Researcher: The target is an acyl carrier protein from Planctomycetota: MDNPSQLANLEAAESKIIEYLKKIVGGAPRPDDSLAVLGVDSVAMAELTFELEKQFSIQIDDDILDVDTIRELTHYVLSRQKQ

The starting nanobody, numbered sequentially along its chain: QVQLQESGGGLVQPGGSLRLSCAASGSTFTFNIMGWYRQDPGKGRELVALIFVGGKAGYAGSVKGRFTISRDNAKNTVYLEMSSLKPEDTAVYYCNAVYSTPYSGPEPFWGQGTQVTVSS

Computed backbone of the complex, before any changes:
Amino acid sequence: MDNPSQLANLEAAESKIIEYLKKIVGGAPRPDDSLAVLGVDSVAMAELTFELEKQFSIQIDDDILDVDTIRELTHYVLSRQKQ
Amino acid sequence: QVQLQESGGGLVQPGGSLRLSCAASGSTFTFNIMGWYRQDPGKGRELVALIFVGGKAGYAGSVKGRFTISRDNAKNTVYLEMSSLKPEDTAVYYCNAVYSTPYSGPEPFWGQGTQVTVSS
């Protein structure tokens, strides 16, 4: 179990990512939803990476293709944010 | 004036193979993502495969293990190697490329399509 500060950071980032995904693919994306099932294609992936790089001040590499769910995407984003 | 030109389509028997190519002209930049879509008559266009500039690829479940996407960044060209072809792979295949800048966001480009027909 993560400490409260890390959990709050995860939840805040996840909420923001869901908001962007809703704008790109519509519907009501949830943390356990698969990006592929949500319909994230090449155009949506490009839009998503553009927004994520700006909002989180990160650089996205092609390891994002190993990400399945929104929860996993959130962890990927946070992992690129810090060093 | 970026233009994408597909080639390599045709008629093939079930179990056969084809290699599609798509060359981009009119650009001096490398695309962030390139991909292949396909469309049956009367249906929407669906993603088949995409590939990032670094070469890592993603595939639709229906083609995983049978199709391979690759790209040659020096030639601004993307390829789709199709094997173990099935009648349900019959479609018009469209090339896609996406370019993004820090300021203007993603701009997609599309080819005009090449027909793939899998029939005995």

Modeller: All structures and changes in binding here are computed predictions, not measurements.

Researcher: In the binder's CDR2, L50 packs on target S42 and L65, F52 on M45, D62, I64 and L65, and K56 forms salt bridges with D63 and D66. G105 grazes target F50. Is L50D/F52E/K56P/G105Y likely to harm binding?

Modeller: Yes, the predicted harm is severe, with no reliable pose. Acids replacing greasy side chains, and the loss of lysine, probably suit this hydrophobic, acid-edged patch poorly.

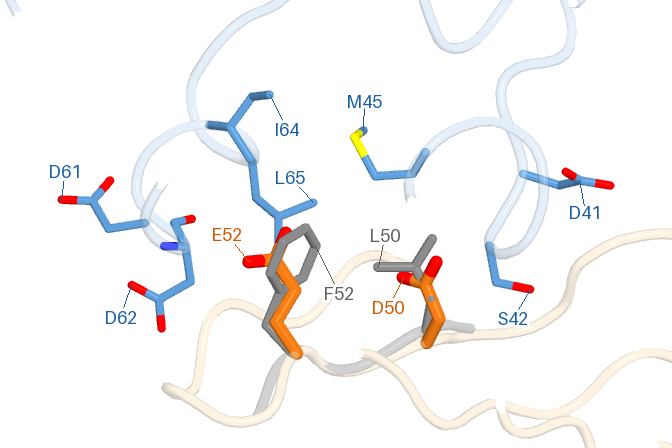
F52E and L50D overlaid on the earlier pose near target S42, M45 and L65, with old side chains gray, new ones orange and target residues blue. The close-ups each come from a single predicted structure, whose polar contacts are dashed; the text counts only contacts that most of the models share.

Researcher: Binder I33 rests on target S42, M45 and A46, N96 hydrogen-bonds to S42, and P102 brushes F50. Would I33G/L50M/N96F/P102A lose grip?

Modeller: Yes, its predicted grip loosens greatly, leaving no dependable pose. Three residues surrounding target S42 change together, plausibly costing both packing and a hydrogen bond.

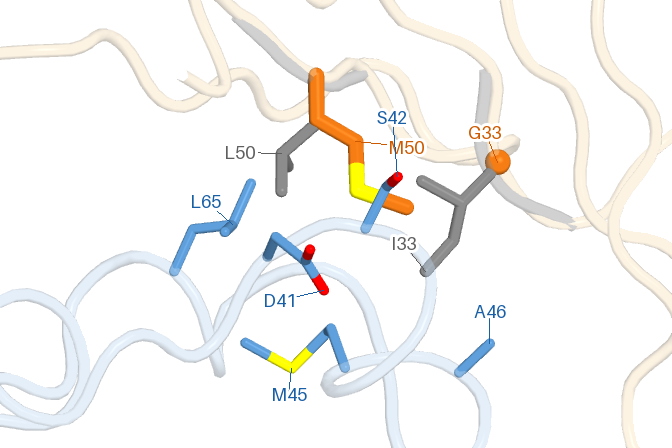
L50M and I33G overlaid on the earlier pose near target S42, M45, A46 and L65.

Researcher: Binder I33 and F52 share target M45, while G54 skims D62. If I33M/F52Y/G54R/P102Y were the only difference from the incumbent, would binding stay the same?

Modeller: No, predicted binding falls sharply, and the placement is uncertain. Methionine and tyrosine look conservative, but four larger side chains may be too much to accommodate.

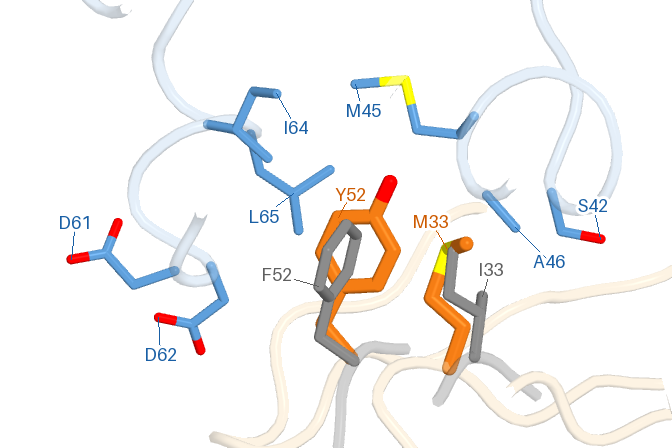
F52Y and I33M near target M45, A46, I64 and L65.

Researcher: P106, in CDR3, lies against target A46, E47 and F50, beside I33's patch. Is I33K/P106R likely to strengthen binding?

Modeller: No, it probably weakens it greatly, and no convincing complex emerges. Although the target is acidic, long charged side chains likely fit badly against this largely nonpolar helix face.

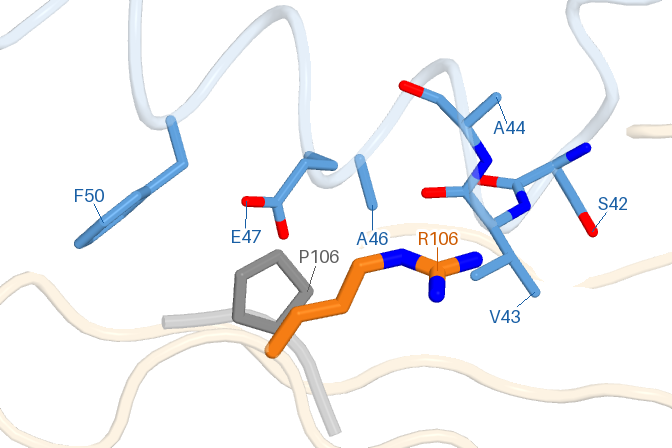
P106R overlaid on the earlier pose near target A46, E47 and F50.

Researcher: Binder N96 has its hydrogen bond to target S42, and S100 just reaches F50. Is binding preserved in N96I/S100T?

Modeller: No, it's predicted to be much reduced, with no trustworthy pose. Isoleucine's side chain cannot hydrogen-bond, which makes it the likelier cause, though S100T isn't separated from it.

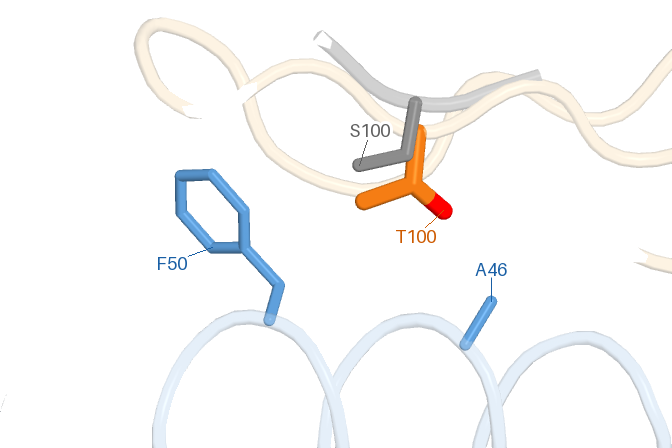
S100T overlaid on the earlier pose near target A46 and F50.

Researcher: Binder G54, A57 and G105 lightly touch target D62, L65 and F50, respectively. Is G54F/A57K/G105S likely to be harmful?

Modeller: Yes, likely very harmful, with the pose unresolved. Those faint contacts don't explain it. Added bulk or lost glycine flexibility might distort the loops.

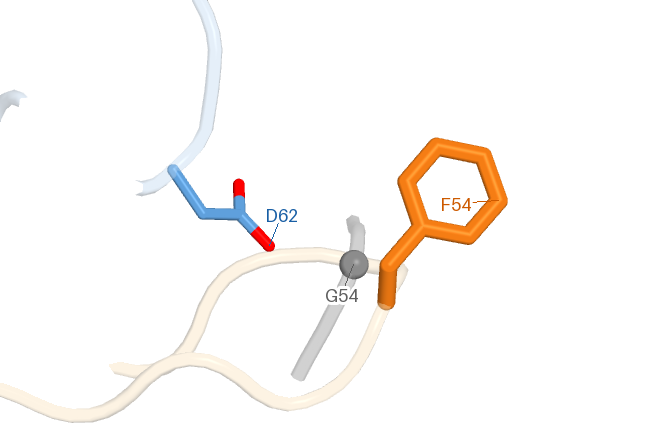
G54F beside target D62.

Researcher: Binder V53 has no steady contact, P102 brushes target F50, and P108 grazes V43. Would V53A/P102R/P108N lose grip?

Modeller: Yes, its predicted grip loosens. A53 skims target D62, R102 brushes F50 and Q59, and binder Y37 gains a hydrogen bond to V43's backbone. N108 packs on V43 while binder V98 loses it, perhaps a poor trade of nonpolar for polar packing.

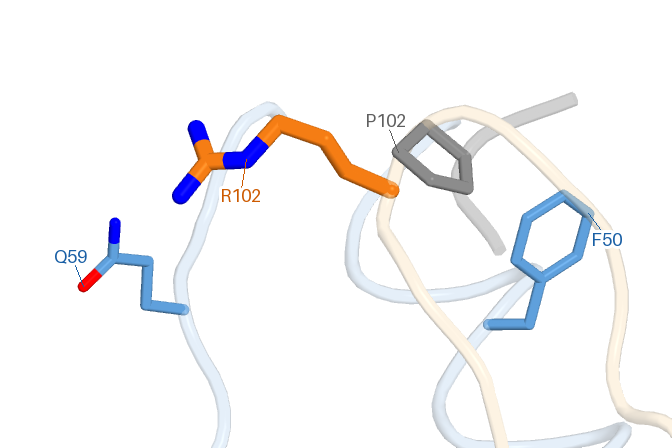
P102R near target F50 and Q59.

Researcher: Binder I33, L50 and F52 cover target S42, M45 and L65 between them, and S100 borders F50. With I33W/L50A/F52W/S100D, would binding stay the same?

Modeller: No, a large decrease is predicted, without a credible pose. Two tryptophans may crowd the area around target M45, while alanine gives up leucine's reach.

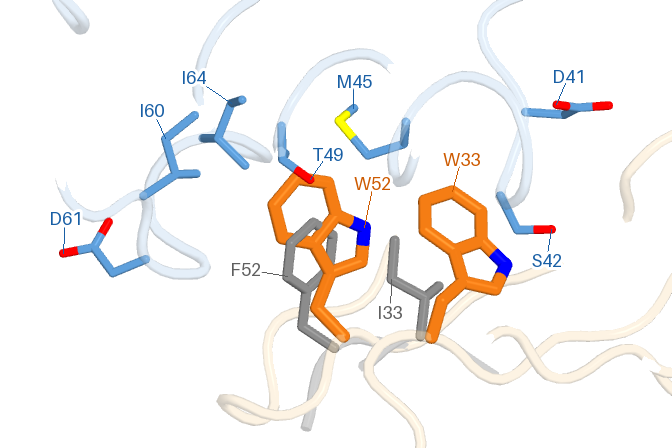
F52W and I33W overlaid on the earlier pose near target S42, M45 and I64.

Researcher: Binder V53, Y99 and Y103 make no lasting contact, and P108 only grazes target V43. Is V53A/Y99P/Y103E/P108A likely to strengthen binding?

Modeller: No, it probably weakens it drastically, and no pose is reliable. Direct contacts offer little explanation, but adding one proline and removing another could reshape CDR3.

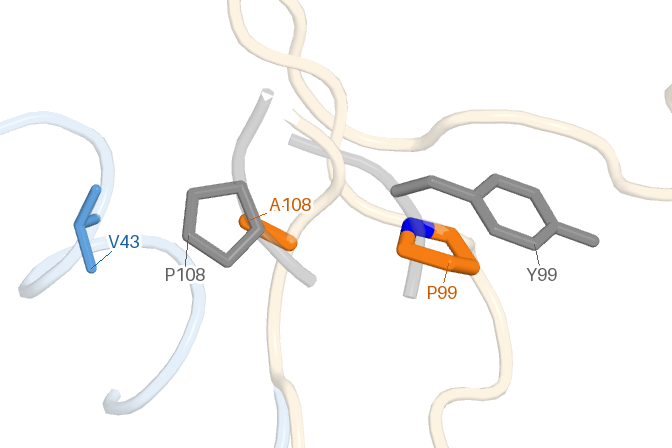
P108A and Y99P, with target V43.

Researcher: Besides its salt bridges, binder K56 packs on target D62 and L65, as F52 does. P102 brushes F50. Is binding preserved in F52H/K56G/P102V?

Modeller: No, predicted binding is far lower, and the complex is ill-defined. Glycine cannot form those salt bridges, and histidine is probably a poorer partner for target M45 and L65.

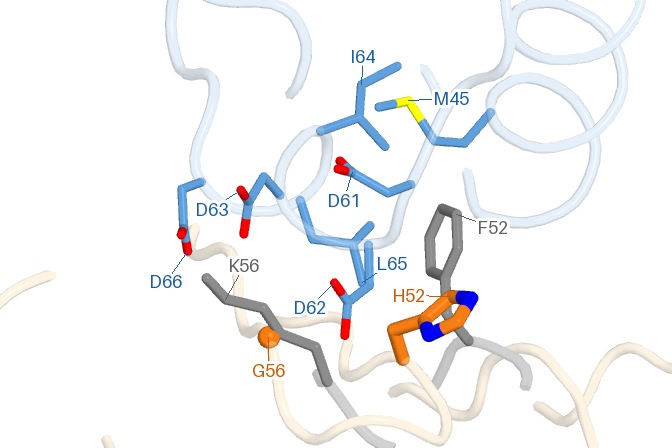
F52H and K56G near target M45, D63, L65 and D66.

Researcher: Is F52D/K56H/A57V/P102R likely to be harmful? It alters those same positions plus binder A57, at the edge of target L65.

Modeller: Yes, likely severely, again without a settled pose. Aspartate would face nonpolar residues and target D62, while mostly uncharged histidine is a doubtful substitute for lysine.

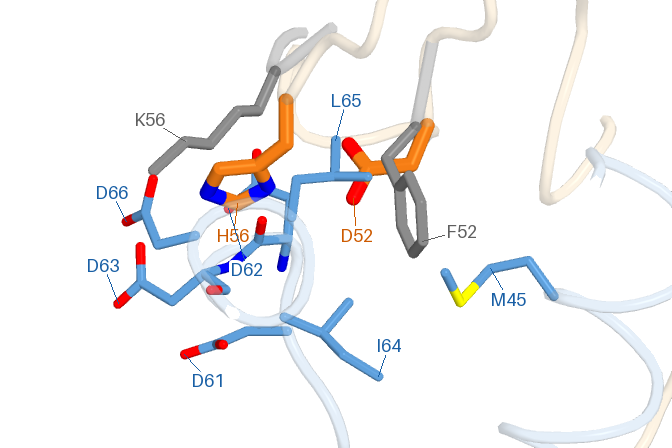
F52D and K56H overlaid on the earlier pose near target D62, D63, L65 and D66.

Researcher: Binder I33 and F52 both pack on target M45, among their other contacts. Would I33V/F52L lose grip?

Modeller: No, its predicted grip tightens, and it becomes the incumbent. V33 keeps target S42 and A46, and L52 keeps D62 and L65, but packing on M45 and I64 goes. Binder G55 gains a backbone hydrogen bond to D62. Smaller, still hydrophobic side chains may let CDR2 settle differently.

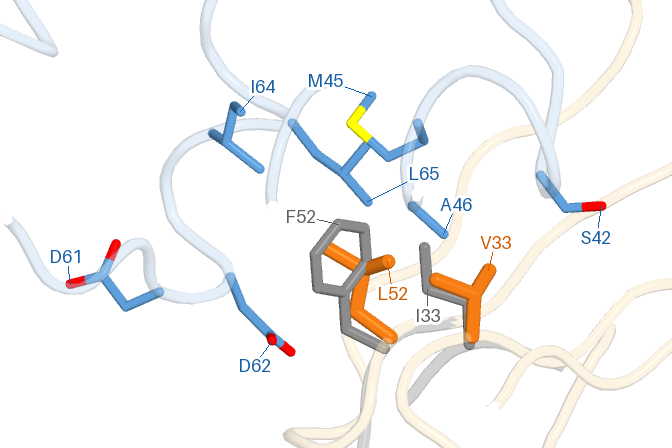
F52L and I33V near target S42, M45, A46, D62 and L65.

Researcher: Now binder L52 packs on target D62 and L65, V53 skims D62, and N96 still bonds to S42. With L52K/V53A/N96G, would binding stay the same?

Modeller: No, predicted binding drops steeply, with no dependable placement. A charge against target L65 and the loss of asparagine's hydrogen bond are both plausible causes.

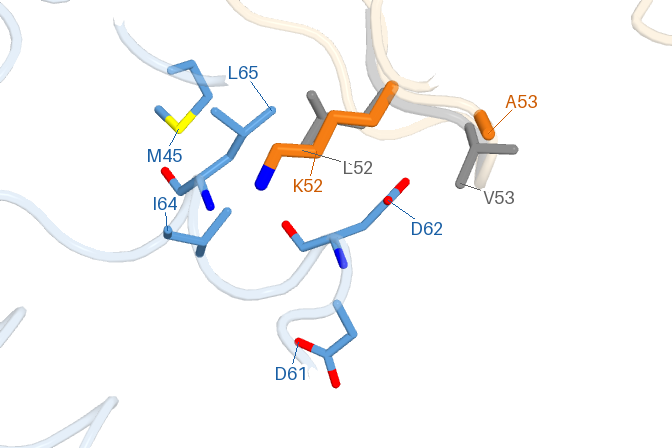
L52K and V53A overlaid on the earlier pose near target D62 and L65.

Researcher: Binder V33 sits on target S42 and A46, Y103 has no steady partner, and S104 grazes F50. Is V33I/Y103E/S104D likely to strengthen binding?

Modeller: Yes, likely, and it becomes the incumbent. I33 regains target M45, though binder L50 loses packing on D41. Neither new acid makes a steady contact. Isoleucine's extra carbon may help, but indirect effects of the acids remain possible.

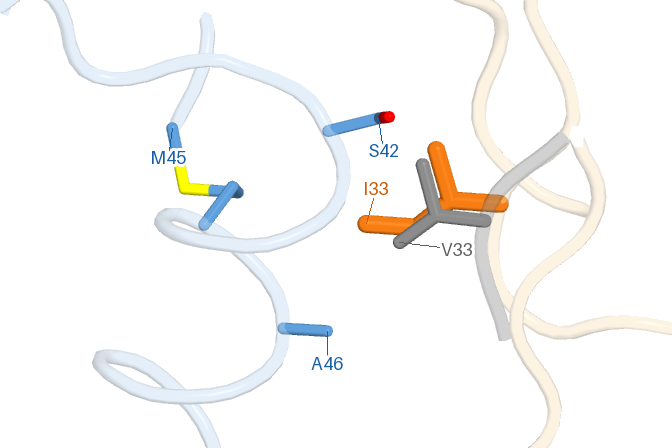
V33I near target S42, M45 and A46.

Researcher: Binder L52 holds target D62 and L65, and G54's backbone now hydrogen-bonds to D62. G58 brushes L65, and T101 brushes F50. Is binding preserved in L52F/G54Q/G58S/T101G?

Modeller: Preserved and improved, in the prediction, so this is the new incumbent. F52 recovers target M45 and I64, Q54 packs on D62, S58 packs on L65, and G101 still brushes F50. Broader packing may outweigh the lost backbone bonds from positions 54 and 55, though no single mutation can be credited.

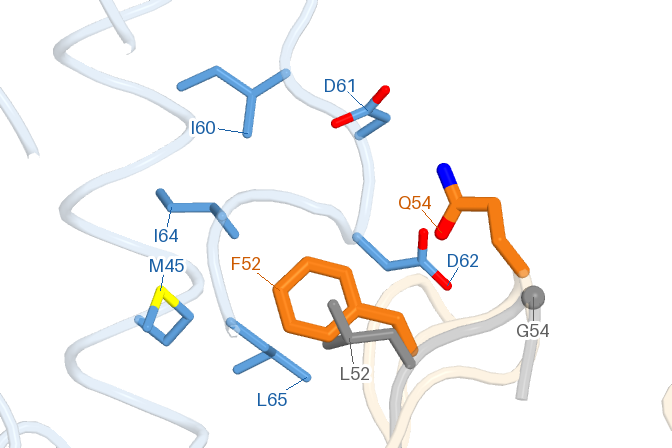
L52F and G54Q near target M45, D62, I64 and L65.

Researcher: Binder Q54 rests on target D62, E103 and D104 now skim F50, and P108 grazes V43. Is Q54G/E103Y/D104Y/P108N likely to be harmful?

Modeller: Yes, likely very harmful. Binder G54 and G55 regain backbone bonds to target D62, but S58 loses L65 and the tyrosines add little contact. As in the earlier P108N variant, N108 packs on V43 while V98 loses it. The lost packing may matter more than the regained bonds.

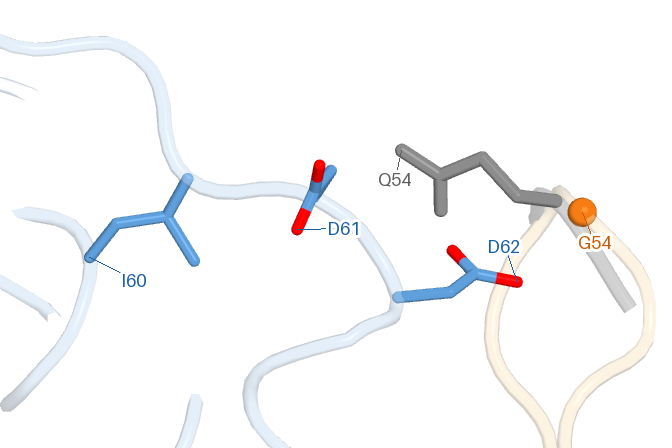
Q54G near target I60, D61 and D62.

Researcher: Binder K56 bridges to target D63 and D66, and its backbone now bonds to D62. V98 packs on V43 and A46, while D104 and G105 border F50. Would K56R/V98S/D104E/G105H lose grip?

Modeller: Yes, its predicted grip loosens greatly, with no clear pose. Arginine keeps the charge but changes the shape, and serine probably sacrifices valine's nonpolar packing.

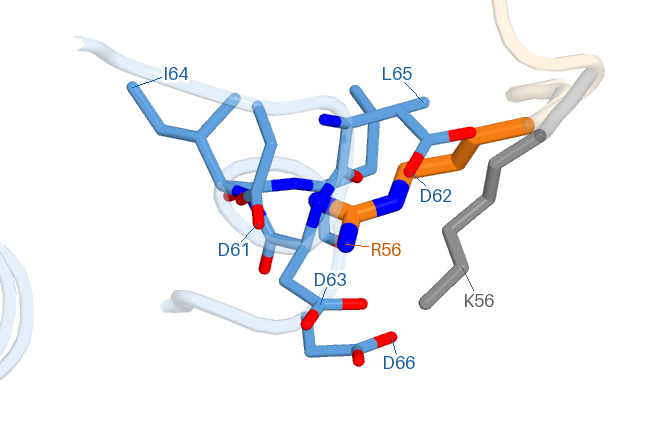
K56R overlaid on the earlier pose near target D62, D63 and D66.

Researcher: Binder F52, Q54 and K56 all meet target D62, and G105 skims F50. With F52Y/Q54H/K56N/G105F, would binding stay the same?

Modeller: No, a large fall is predicted, and the pose is unreliable. Asparagine cannot keep the salt bridges, and tyrosine's hydroxyl may fit poorly near target M45 and I64.

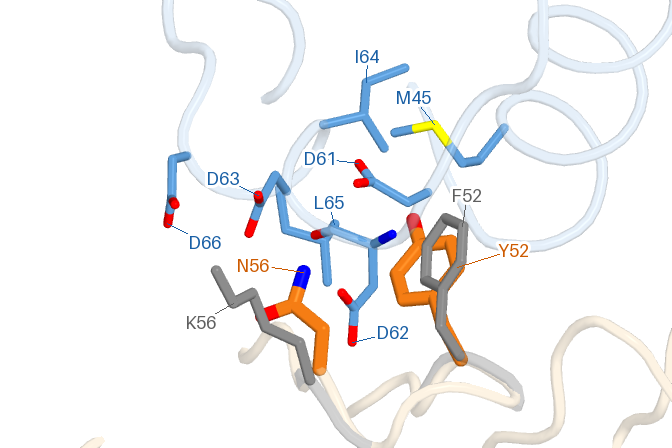
F52Y and K56N near target M45, D63, I64 and D66.

Researcher: Which design is best overall?

Modeller: The incumbent, carrying G54Q/G58S/T101G/Y103E/S104D relative to the start, with I33 and F52 restored. Its interface is confidently modelled, and its predicted binding is far better than the start's.

Its sequence is: QVQLQESGGGLVQPGGSLRLSCAASGSTFTFNIMGWYRQDPGKGRELVALIFVQGKASYAGSVKGRFTISRDNAKNTVYLEMSSLKPEDTAVYYCNAVYSGPEDGPEPFWGQGTQVTVSS

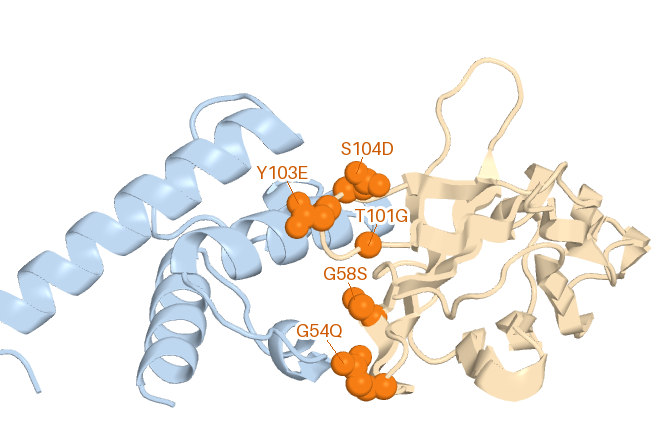
The whole final complex, with the target pale blue, the binder pale orange and side chains differing from the start as orange spheres.

Researcher: What does this target want from a binder?

Modeller: The predictions favor moderately sized hydrophobic side chains on its helices: isoleucine or valine at binder position 33 against target S42 and A46, and phenylalanine or leucine at 52 against L65, with I33 and F52 also reaching M45. Every improved design keeps binder L50 on S42 and L65, V98 near V43 and A46, and P106 by A46, E47 and F50.

Specific polar partners complete the interface. Binder N96 bonds to target S42, framework Y37 bonds to D41 and S42 while L47 packs on D41, and K56 pairs with D63 and D66. At the rim, binder Q54 and S58 add packing on D62 and L65, and positions 103 and 104 accept acids.

The predictions disfavor variants with charges or tryptophans at 33 and 52, replacements for N96 or K56, or changes to P108 or G105. These mutations always came with others, so the warnings apply most firmly to the combinations.